# Recognition of a reductase C-terminal domain by a nanobody

The target is the reductase C-terminal domain-containing protein from Caballeronia arvi.

Target sequence: MAGIPRAGDAVFARTSPEDSGATVLHVRGDLLVGVETINRPRNFLLARTAINRGQRLDVDLFGQGAQPLNAALL

Starting nanobody sequence: QVQLVESGGGSVQAGGSLRLSCAASGYDLSSYIFGWFRQAPGKEREGVAALDGRDGSTYYADSVKGRFTVSLDNAKNTVYLQMNSLKPEDTALYYCAADDRRGPGDDSSDDDLYWGQGTQVTVSA

A model of the two together, with the target as the first chain:
């Protein structure tokens, strides 16, 4: 589910109007638990494998739009 | 020079099977993340499966889970997508992609991945 967080999950979205790109992350605490992407195939691969590996997300780095996903994965 | 070349596409009736291959010349497969993507006419390209070369872990989109299997043959330097129980909705141009995991990347660029040229899969009702 994109958009509305569930209890215990936070949702972080980043969009790009120029190419209709979007990345939506679902985070439980700082644990990445879900991803949805449009026209962002690298973010898809990075997030899916990070979820499989149990990687944490620096939510301040990603959620503020300051850093790319690769740099925000711990 | 690194290259990805897809093969194995074709036409099949619903319920049938196909195996796609992605020959990954110039790669150390254990250093890359691999993905299979597809794009049907008039639709956005979507990720259907991923494989992390570091530990062999895999991901599948809900629409293909239980029907598709991604795997890796180190001896042939090849990534596979086994597609079973195919449906007309699976009709698409299928792409192999690889991420070398270097650099921070840019959220705005398709150039962050290495891409193959694609192979067509057509599933008749």
């Amino acid at each position: 589910m994109a958009g509305i967080p569930r209890a215990g999950d936070a949702v972080f979205a980043r969009t790009s109007p120029e190419d209709s790109g979007a990345t939506v992350l679902h985070v439980r605490g700082d644990l990445l638990v879900g991803v949805e992407t449009i026209n962002r195939p690298r973010n898809f691969l990075l997030a899916r494998t990070a979820i499989n590996r149990g990687q944490r997300l620096d939510v301040d780095l990603f959620g503020q739009g300051a850093q790319p996903l690769n740099a925000a994965l711990l | 020079q690194v290259q990805l070349v897809e093969s194995g596409g074709g036409s099949v009736q619903a319920g049938g099977s196909l195996r796609l291959s992605c020959a990954a010349s110039g790669y150390d497969l254990s250093s890359y993340i691999f993905g299979w993507f597809r794009q049907a006419p008039g639709k956005e390209r979507e990720g259907v499966a991923a494989l992390d070369g570091r530990d062999g872990s895999t991901y599948y989109a809900d629409s293909v889970k239980g029907r598709f299997t991604v795997s890796l043959d180190n001896a042939k330097n090849t990534v596979y997508l086994q597609m079973n129980s195919l449906k007309p909705e699976d009709t698409a141009l299928y792409y192999c992609a690889a991420d070398d995991r270097r650099g921070p990347g840019d959220d705005s660029s398709d150039d962050d991945l290495y891409w193959g040229q694609g192979t067509q899969v057509t599933v008749s009702a």

All structures and effects described here are computational predictions, untested by experiment.

## CDR1 and CDR2 around target Thr49

I33L, in CDR1 of the binder (numbered sequentially along the chain), leaves predicted binding essentially unchanged. Ile33 rests against target Thr49, and leucine keeps that contact while also reaching target Leu45 and Leu46. The wider hydrophobic contact brings no evident gain, so the starting nanobody remains the template, the best design so far and the basis for the next mutant.

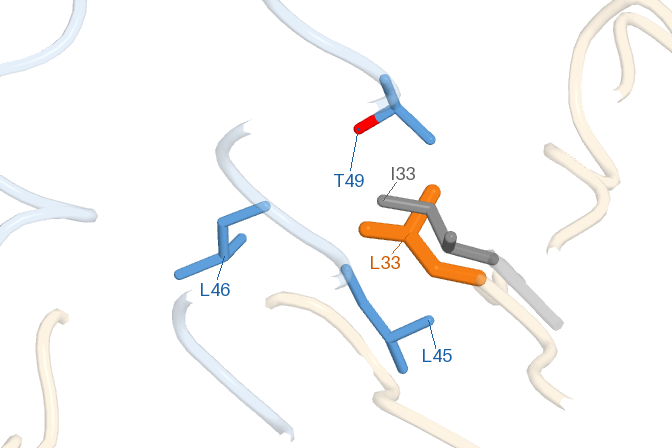
The I33L site, with the old side chain in gray, the new one in orange, and target Leu45, Leu46 and Thr49 in blue. The close-ups each come from a single predicted structure, whose polar contacts are dashed; a bond that most other predictions lack is treated as absent in the text.

With D52L, in CDR2, predicted affinity decreases. Asp52 lies against target Thr49 and forms a salt bridge with target Arg53. Leucine has a similar branched shape but no charge to pair with arginine, a likely source of the loss, although the mutant cannot be placed reliably on the target. The template keeps Asp52.

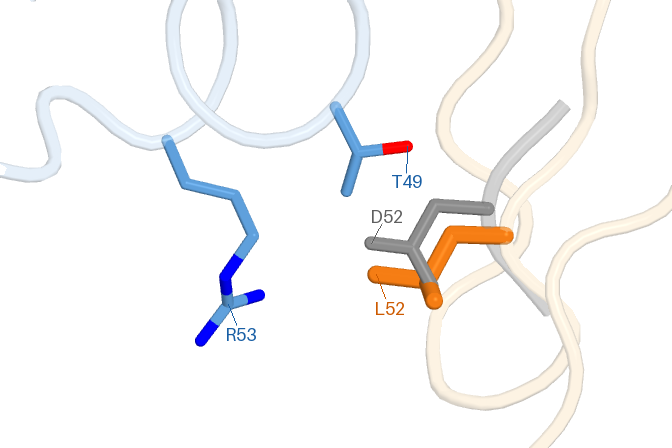
D52L beside target Thr49 and Arg53.

## CDR3 and CDR2 along the target helix

The CDR3 mutation S109A is favored by the calculation and enters the template. Ser109 has no persistent contact with the target, and alanine only grazes target Asp19 and Arg40. Meanwhile, the backbone hydrogen bond from binder Gly103 to target Arg42 disappears. These contacts do not explain why removing the hydroxyl is beneficial.

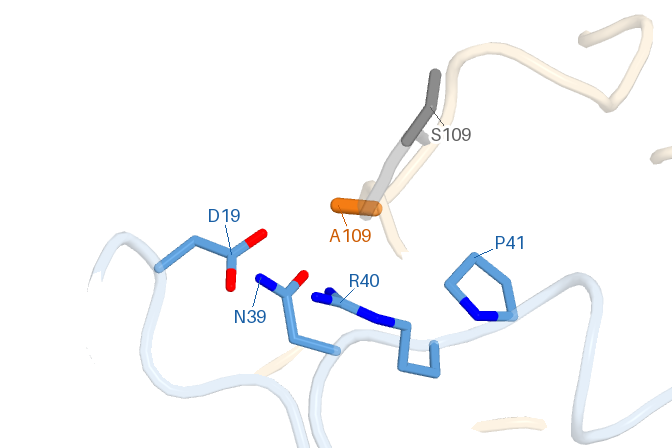
S109A with target Asp19, Asn39, Arg40 and Pro41.

L113I, further along CDR3, is expected to hurt binding and is set aside. Leu113 nestles against Pro41, Arg42 and Leu45 at the start of a target helix. The mutant yields no dependable model of the complex, but since isoleucine matches leucine in size and nonpolar character, the position of the branch probably matters.

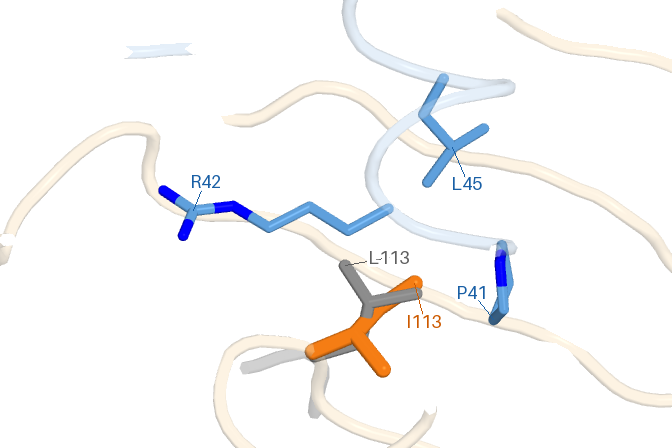
L113I beside target Pro41, Arg42 and Leu45.

Predicted binding is greatly reduced by D52S in CDR2, and the template again keeps aspartate. Serine is short and neutral, unable to reproduce the salt bridge to target Arg53, and with the mutant's placement uncertain, the fate of the contact with target Thr49 is unknown. That both a polar and a nonpolar replacement fare poorly suggests a need for the negative charge.

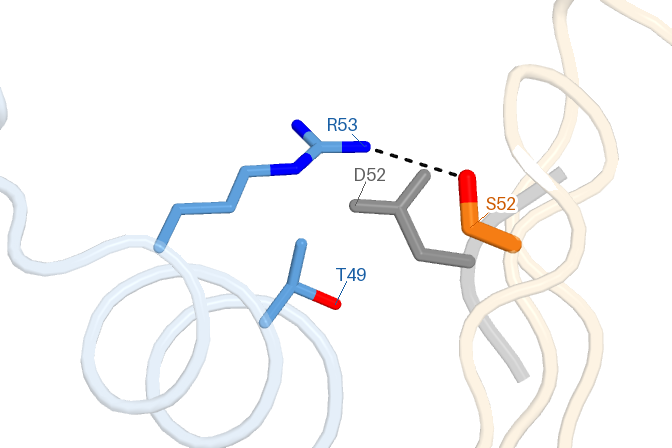
D52S beside target Thr49 and Arg53.

With Y59Q, also in CDR2, predicted affinity increases sharply. Tyr59 leans on target Phe44 and Arg48. Glutamine gives up the aromatic contact and instead lies along target Arg48 and Asn52, hydrogen bonding to each. Nearby, binder Ser57 settles against target Asn52 and the backbone of binder Tyr60 bonds to target Arg48, while in CDR3 the Gly103 backbone regains its bond to target Arg42.

A slender amide that both donates and accepts hydrogen bonds appears to suit this polar patch better than a bulky ring, and may let the surrounding strand approach more closely. The template now carries S109A and Y59Q.

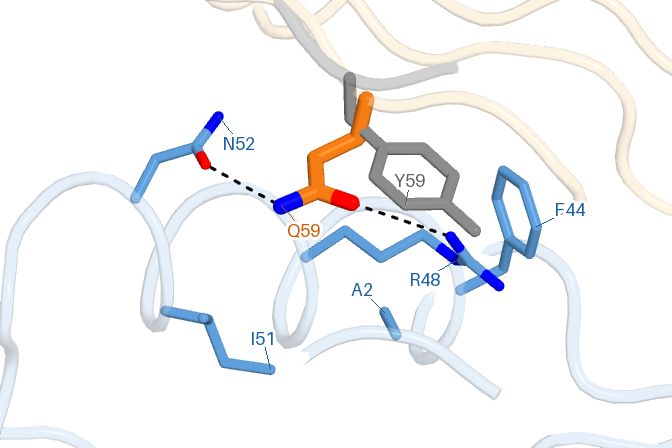
Y59Q with target Phe44, Arg48, Ile51 and Asn52.

The adjacent mutation T58P is strongly disfavored by the calculation and is dropped. Thr58 hydrogen bonds to target Asn52 through its backbone, and proline preserves that bond. Packing is lost elsewhere, between binder Ile33, Ser57 and Pro104 and target Leu46, Asn52 and Ala71, respectively. Proline's ring restricts the backbone and may distort the way CDR2 sits on the helix.

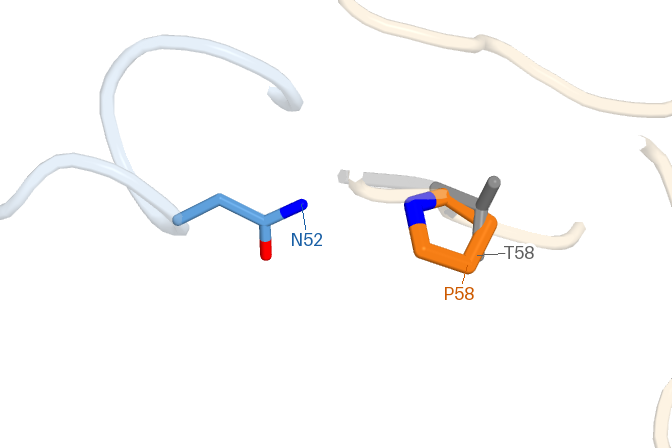
T58P beside target Asn52.

## The surface from target Arg40 to Leu45

D107N, in CDR3, reduces predicted binding and is not retained. In the current template, Asp107 forms salt bridges with target Arg14 and Arg40, a hydrogen bond with target Asn43 and a backbone hydrogen bond with Arg40. Asparagine keeps only the backbone bond, and binder Pro104 parts from target Ala71. Because the amide is nearly the same shape as the carboxylate, charge is the probable difference.

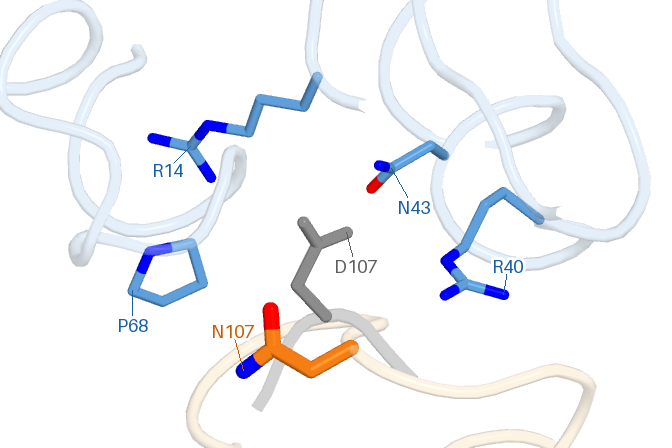
D107N among target Arg14, Arg40, Asn43 and Pro68.

The CDR3 mutant L113N shows a large decrease in predicted affinity, so leucine stays. No trustworthy bound arrangement emerges, but a polar amide would be a poor substitute against target Pro41, Leu45 and the aliphatic stem of Arg42. Taken with L113I, this suggests that the site selects for both hydrophobicity and shape.

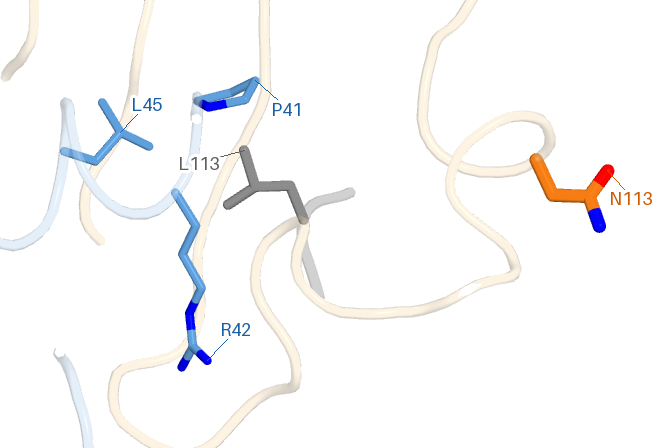
L113N superimposed on the template's pose, with target Pro41, Arg42 and Leu45.

S108P, in the same loop, is expected to hurt binding severely and is rejected. Serine and proline alike only brush target Arg40. However, binder Gly103 loses its backbone bond to target Arg42, and binder Ile33 and Ser57 lose their respective contacts with target Leu46 and Asn52. Ser108 may matter mainly for the loop conformation it permits.

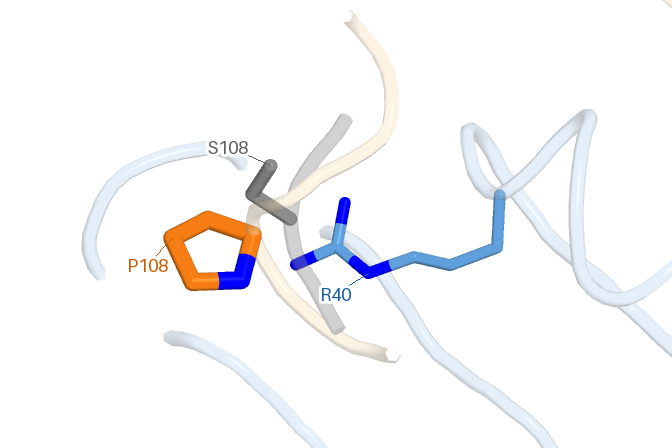
S108P beside target Arg40.

For A50H, at the start of CDR2, predicted affinity falls steeply, and the template is unchanged. Ala50 sits just within reach of target Phe44 and Leu45. How the mutant would dock is unresolved, but a larger, polar imidazole plausibly crowds this hydrophobic spot. A light contact need not mean there is room to fill.

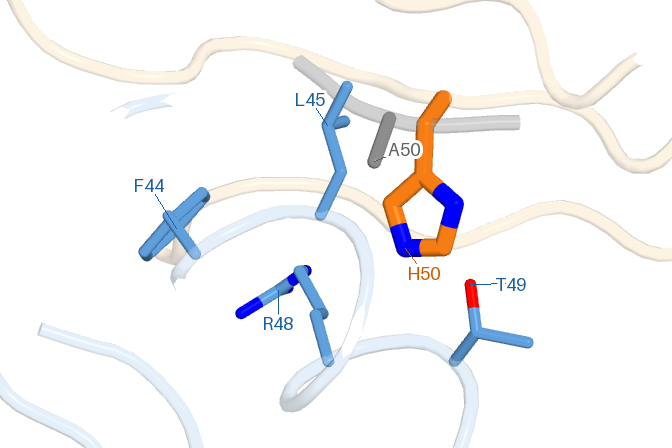
A50H with target Phe44, Leu45, Arg48 and Thr49.

## CDR3 and the target's arginines

R101I is disfavored by the calculation and is not carried forward. Binder Arg101 makes only glancing contact with target Arg42 and Asn70, and isoleucine makes none that lasts. The neighboring binder residue Arg102 loses its backbone bond to target Arg42, while binder Ile33 and Pro104 separate from target Leu46 and Ala71. A hydrophobic, beta-branched residue may shift this polar stretch of the loop.

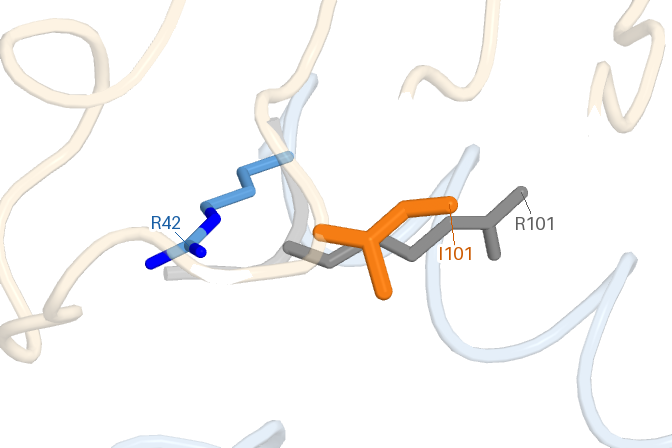
R101I beside target Arg42.

G103Q lowers predicted affinity, leaving glycine in the template. Glutamine retains the backbone hydrogen bonds that Gly103 makes to target Arg42 and Asn70. Binder Pro104 gains a backbone bond to Asn70 but leaves target Ala71, and binder Arg102 loses its bond to Arg42. The loop seems to accommodate a side chain only by rearranging at a net cost.

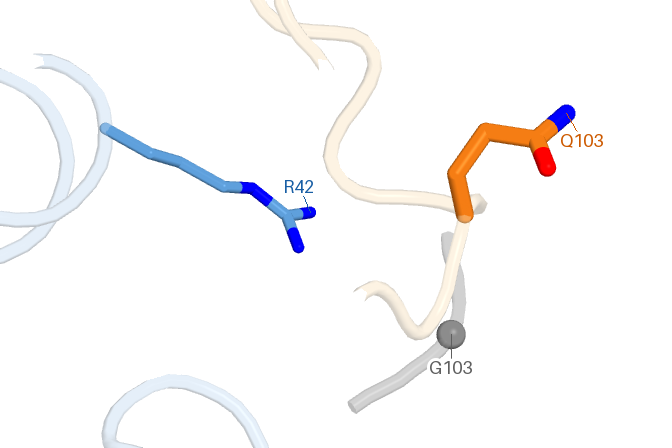
G103Q beside target Arg42.

With D107Y, predicted binding is much reduced, and the mutant is discarded. Tyrosine keeps the backbone bond to target Arg40, hydrogen bonds to target Arg14 and rests on target Pro68. It forfeits aspartate's salt bridges and the bond to target Asn43, and binder Pro104 again leaves target Ala71. As with D107N, neutral contacts apparently cannot replace a carboxylate between arginines.

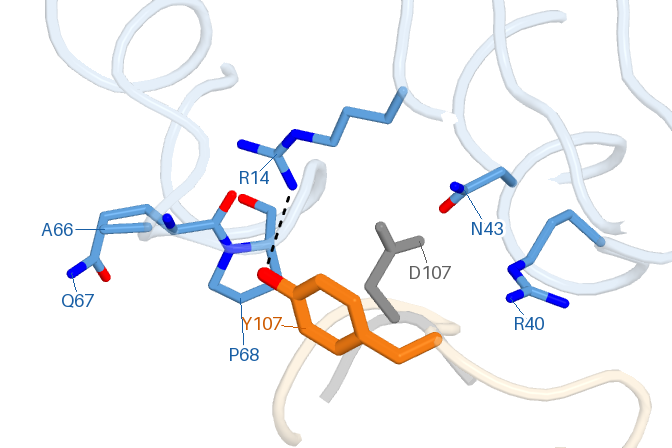
D107Y among target Arg14, Arg40, Asn43 and Pro68.

D99E is heavily disfavored by the calculation, so the binder keeps Asp99. This aspartate sits against target Arg42 and forms a salt bridge with it, whereas the mutant's contacts cannot be assigned with confidence. Glutamate has the same charge and an extra methylene, which suggests that this ion pair depends on reach as well as charge.

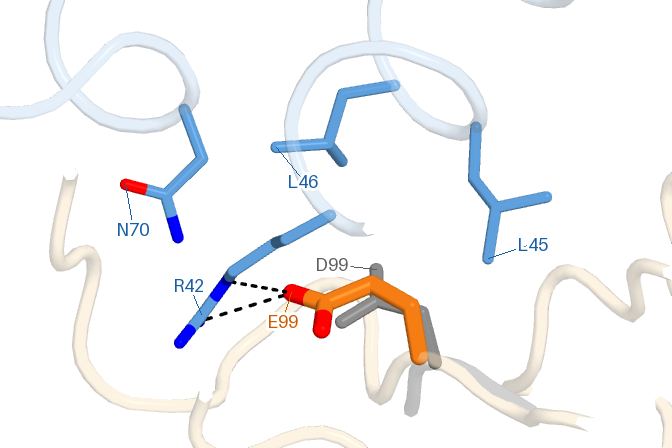
D99E with target Arg42, Leu45, Leu46 and Asn70.

## The loops at target Asn52, Arg53 and Arg42

S57R, in CDR2, improves predicted binding and joins S109A and Y59Q in the template. Like serine, arginine lies against target Asn52, but it also hydrogen bonds to that residue's backbone. In CDR3, Arg101 gains a backbone bond to target Asn70 and Asp111 a salt bridge to target Arg42. These polar gains appear to outweigh both the nearby positive charge of target Arg53 and the lost packing of binder Ile33 and Pro104 against target Leu46 and Ala71. Those packing losses alone are therefore unlikely to explain the earlier setbacks.

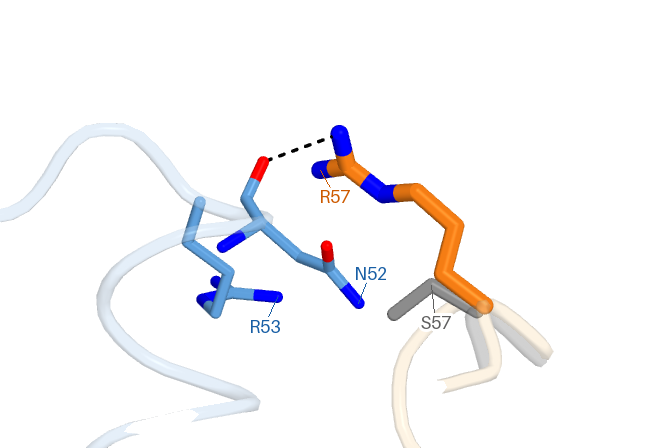
S57R beside target Asn52 and Arg53.

The CDR3 mutation G103N causes a large drop in predicted affinity and is not adopted. The backbone at this position still bonds to target Asn70 but no longer to target Arg42. Binder Arg101 and Arg102 also lose their backbone bonds to Asn70 and Arg42, and Arg101 replaces binder Arg57 as a like charge near target Arg53. Together with G103Q, this suggests that the loop relies on glycine's small size or flexibility.

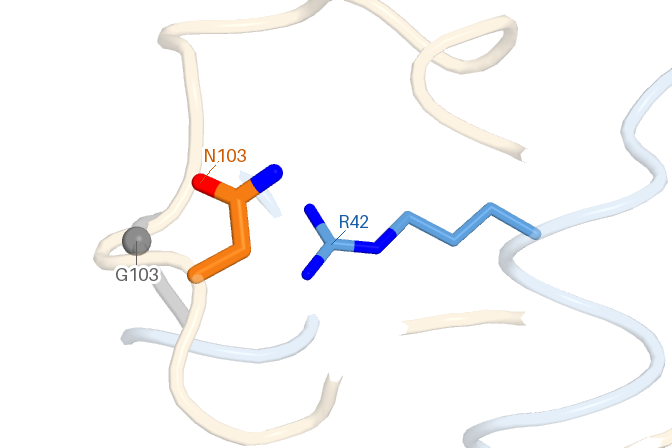
G103N beside target Arg42.

D55V, in CDR2, is expected to hurt binding greatly, and the template stands. Asp55 forms a salt bridge with target Arg53, which valine cannot do. The mutant has no well-defined position on the target, but the outcome echoes those at binder Asp52 and suggests that Arg53 needs its acidic partners.

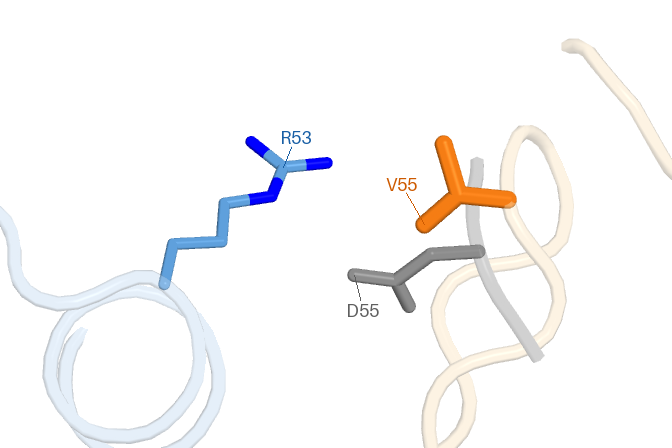
D55V beside target Arg53.

## The interface as a whole

The best design combines S109A, Y59Q and S57R. Its interface is modelled with confidence, and its predicted binding is greatly improved over that of the starting nanobody.

Final sequence: QVQLVESGGGSVQAGGSLRLSCAASGYDLSSYIFGWFRQAPGKEREGVAALDGRDGRTQYADSVKGRFTVSLDNAKNTVYLQMNSLKPEDTALYYCAADDRRGPGDDSADDDLYWGQGTQVTVSA

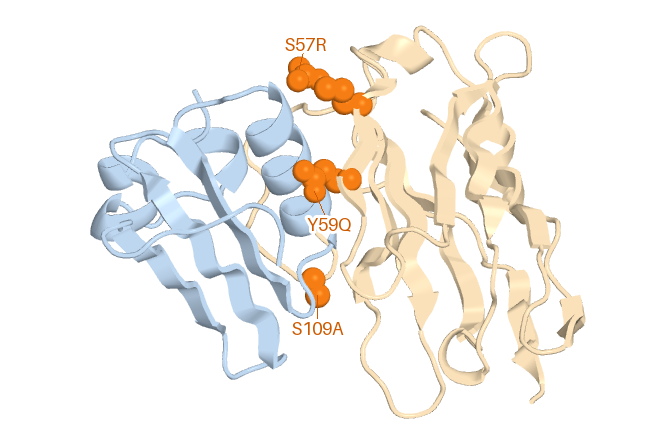
The complete complex, with the target in pale blue, the binder in pale orange, and the side chains introduced by S57R, Y59Q and S109A as orange spheres.

The predictions favor a binder that meets this target's arginines with aspartates: Asp52 and Asp55 for target Arg53, Asp99 for target Arg42, and Asp107 for target Arg14 and Arg40. Binder Asp111 also pairs with Arg42, though no mutant tests it.

At the hydrophobic patch of target Pro41, Phe44 and Leu45, the calculation prefers leucine at binder position 113 and a small alanine at 50, alongside the unvaried framework residues Phe37 and Trp115. Binder position 33 accepts isoleucine or leucine. Around target Arg48 and Asn52, flexible hydrogen-bonding side chains are favored, above all glutamine at binder position 59 and also arginine at 57. In CDR3, keeping Arg101 and Gly103 appears to support the backbone bonds to target Arg42 and Asn70, and alanine is preferred to serine at 109.

The changes to avoid in the binder, according to the predictions, are neutralizing Asp52, Asp55 or Asp107, lengthening Asp99, adding bulk at 50 or 103, and placing proline at 58 or 108. Even conservative exchanges such as L113I and D99E are disfavored, so a side chain appears to need the matching geometry as well as the matching chemistry.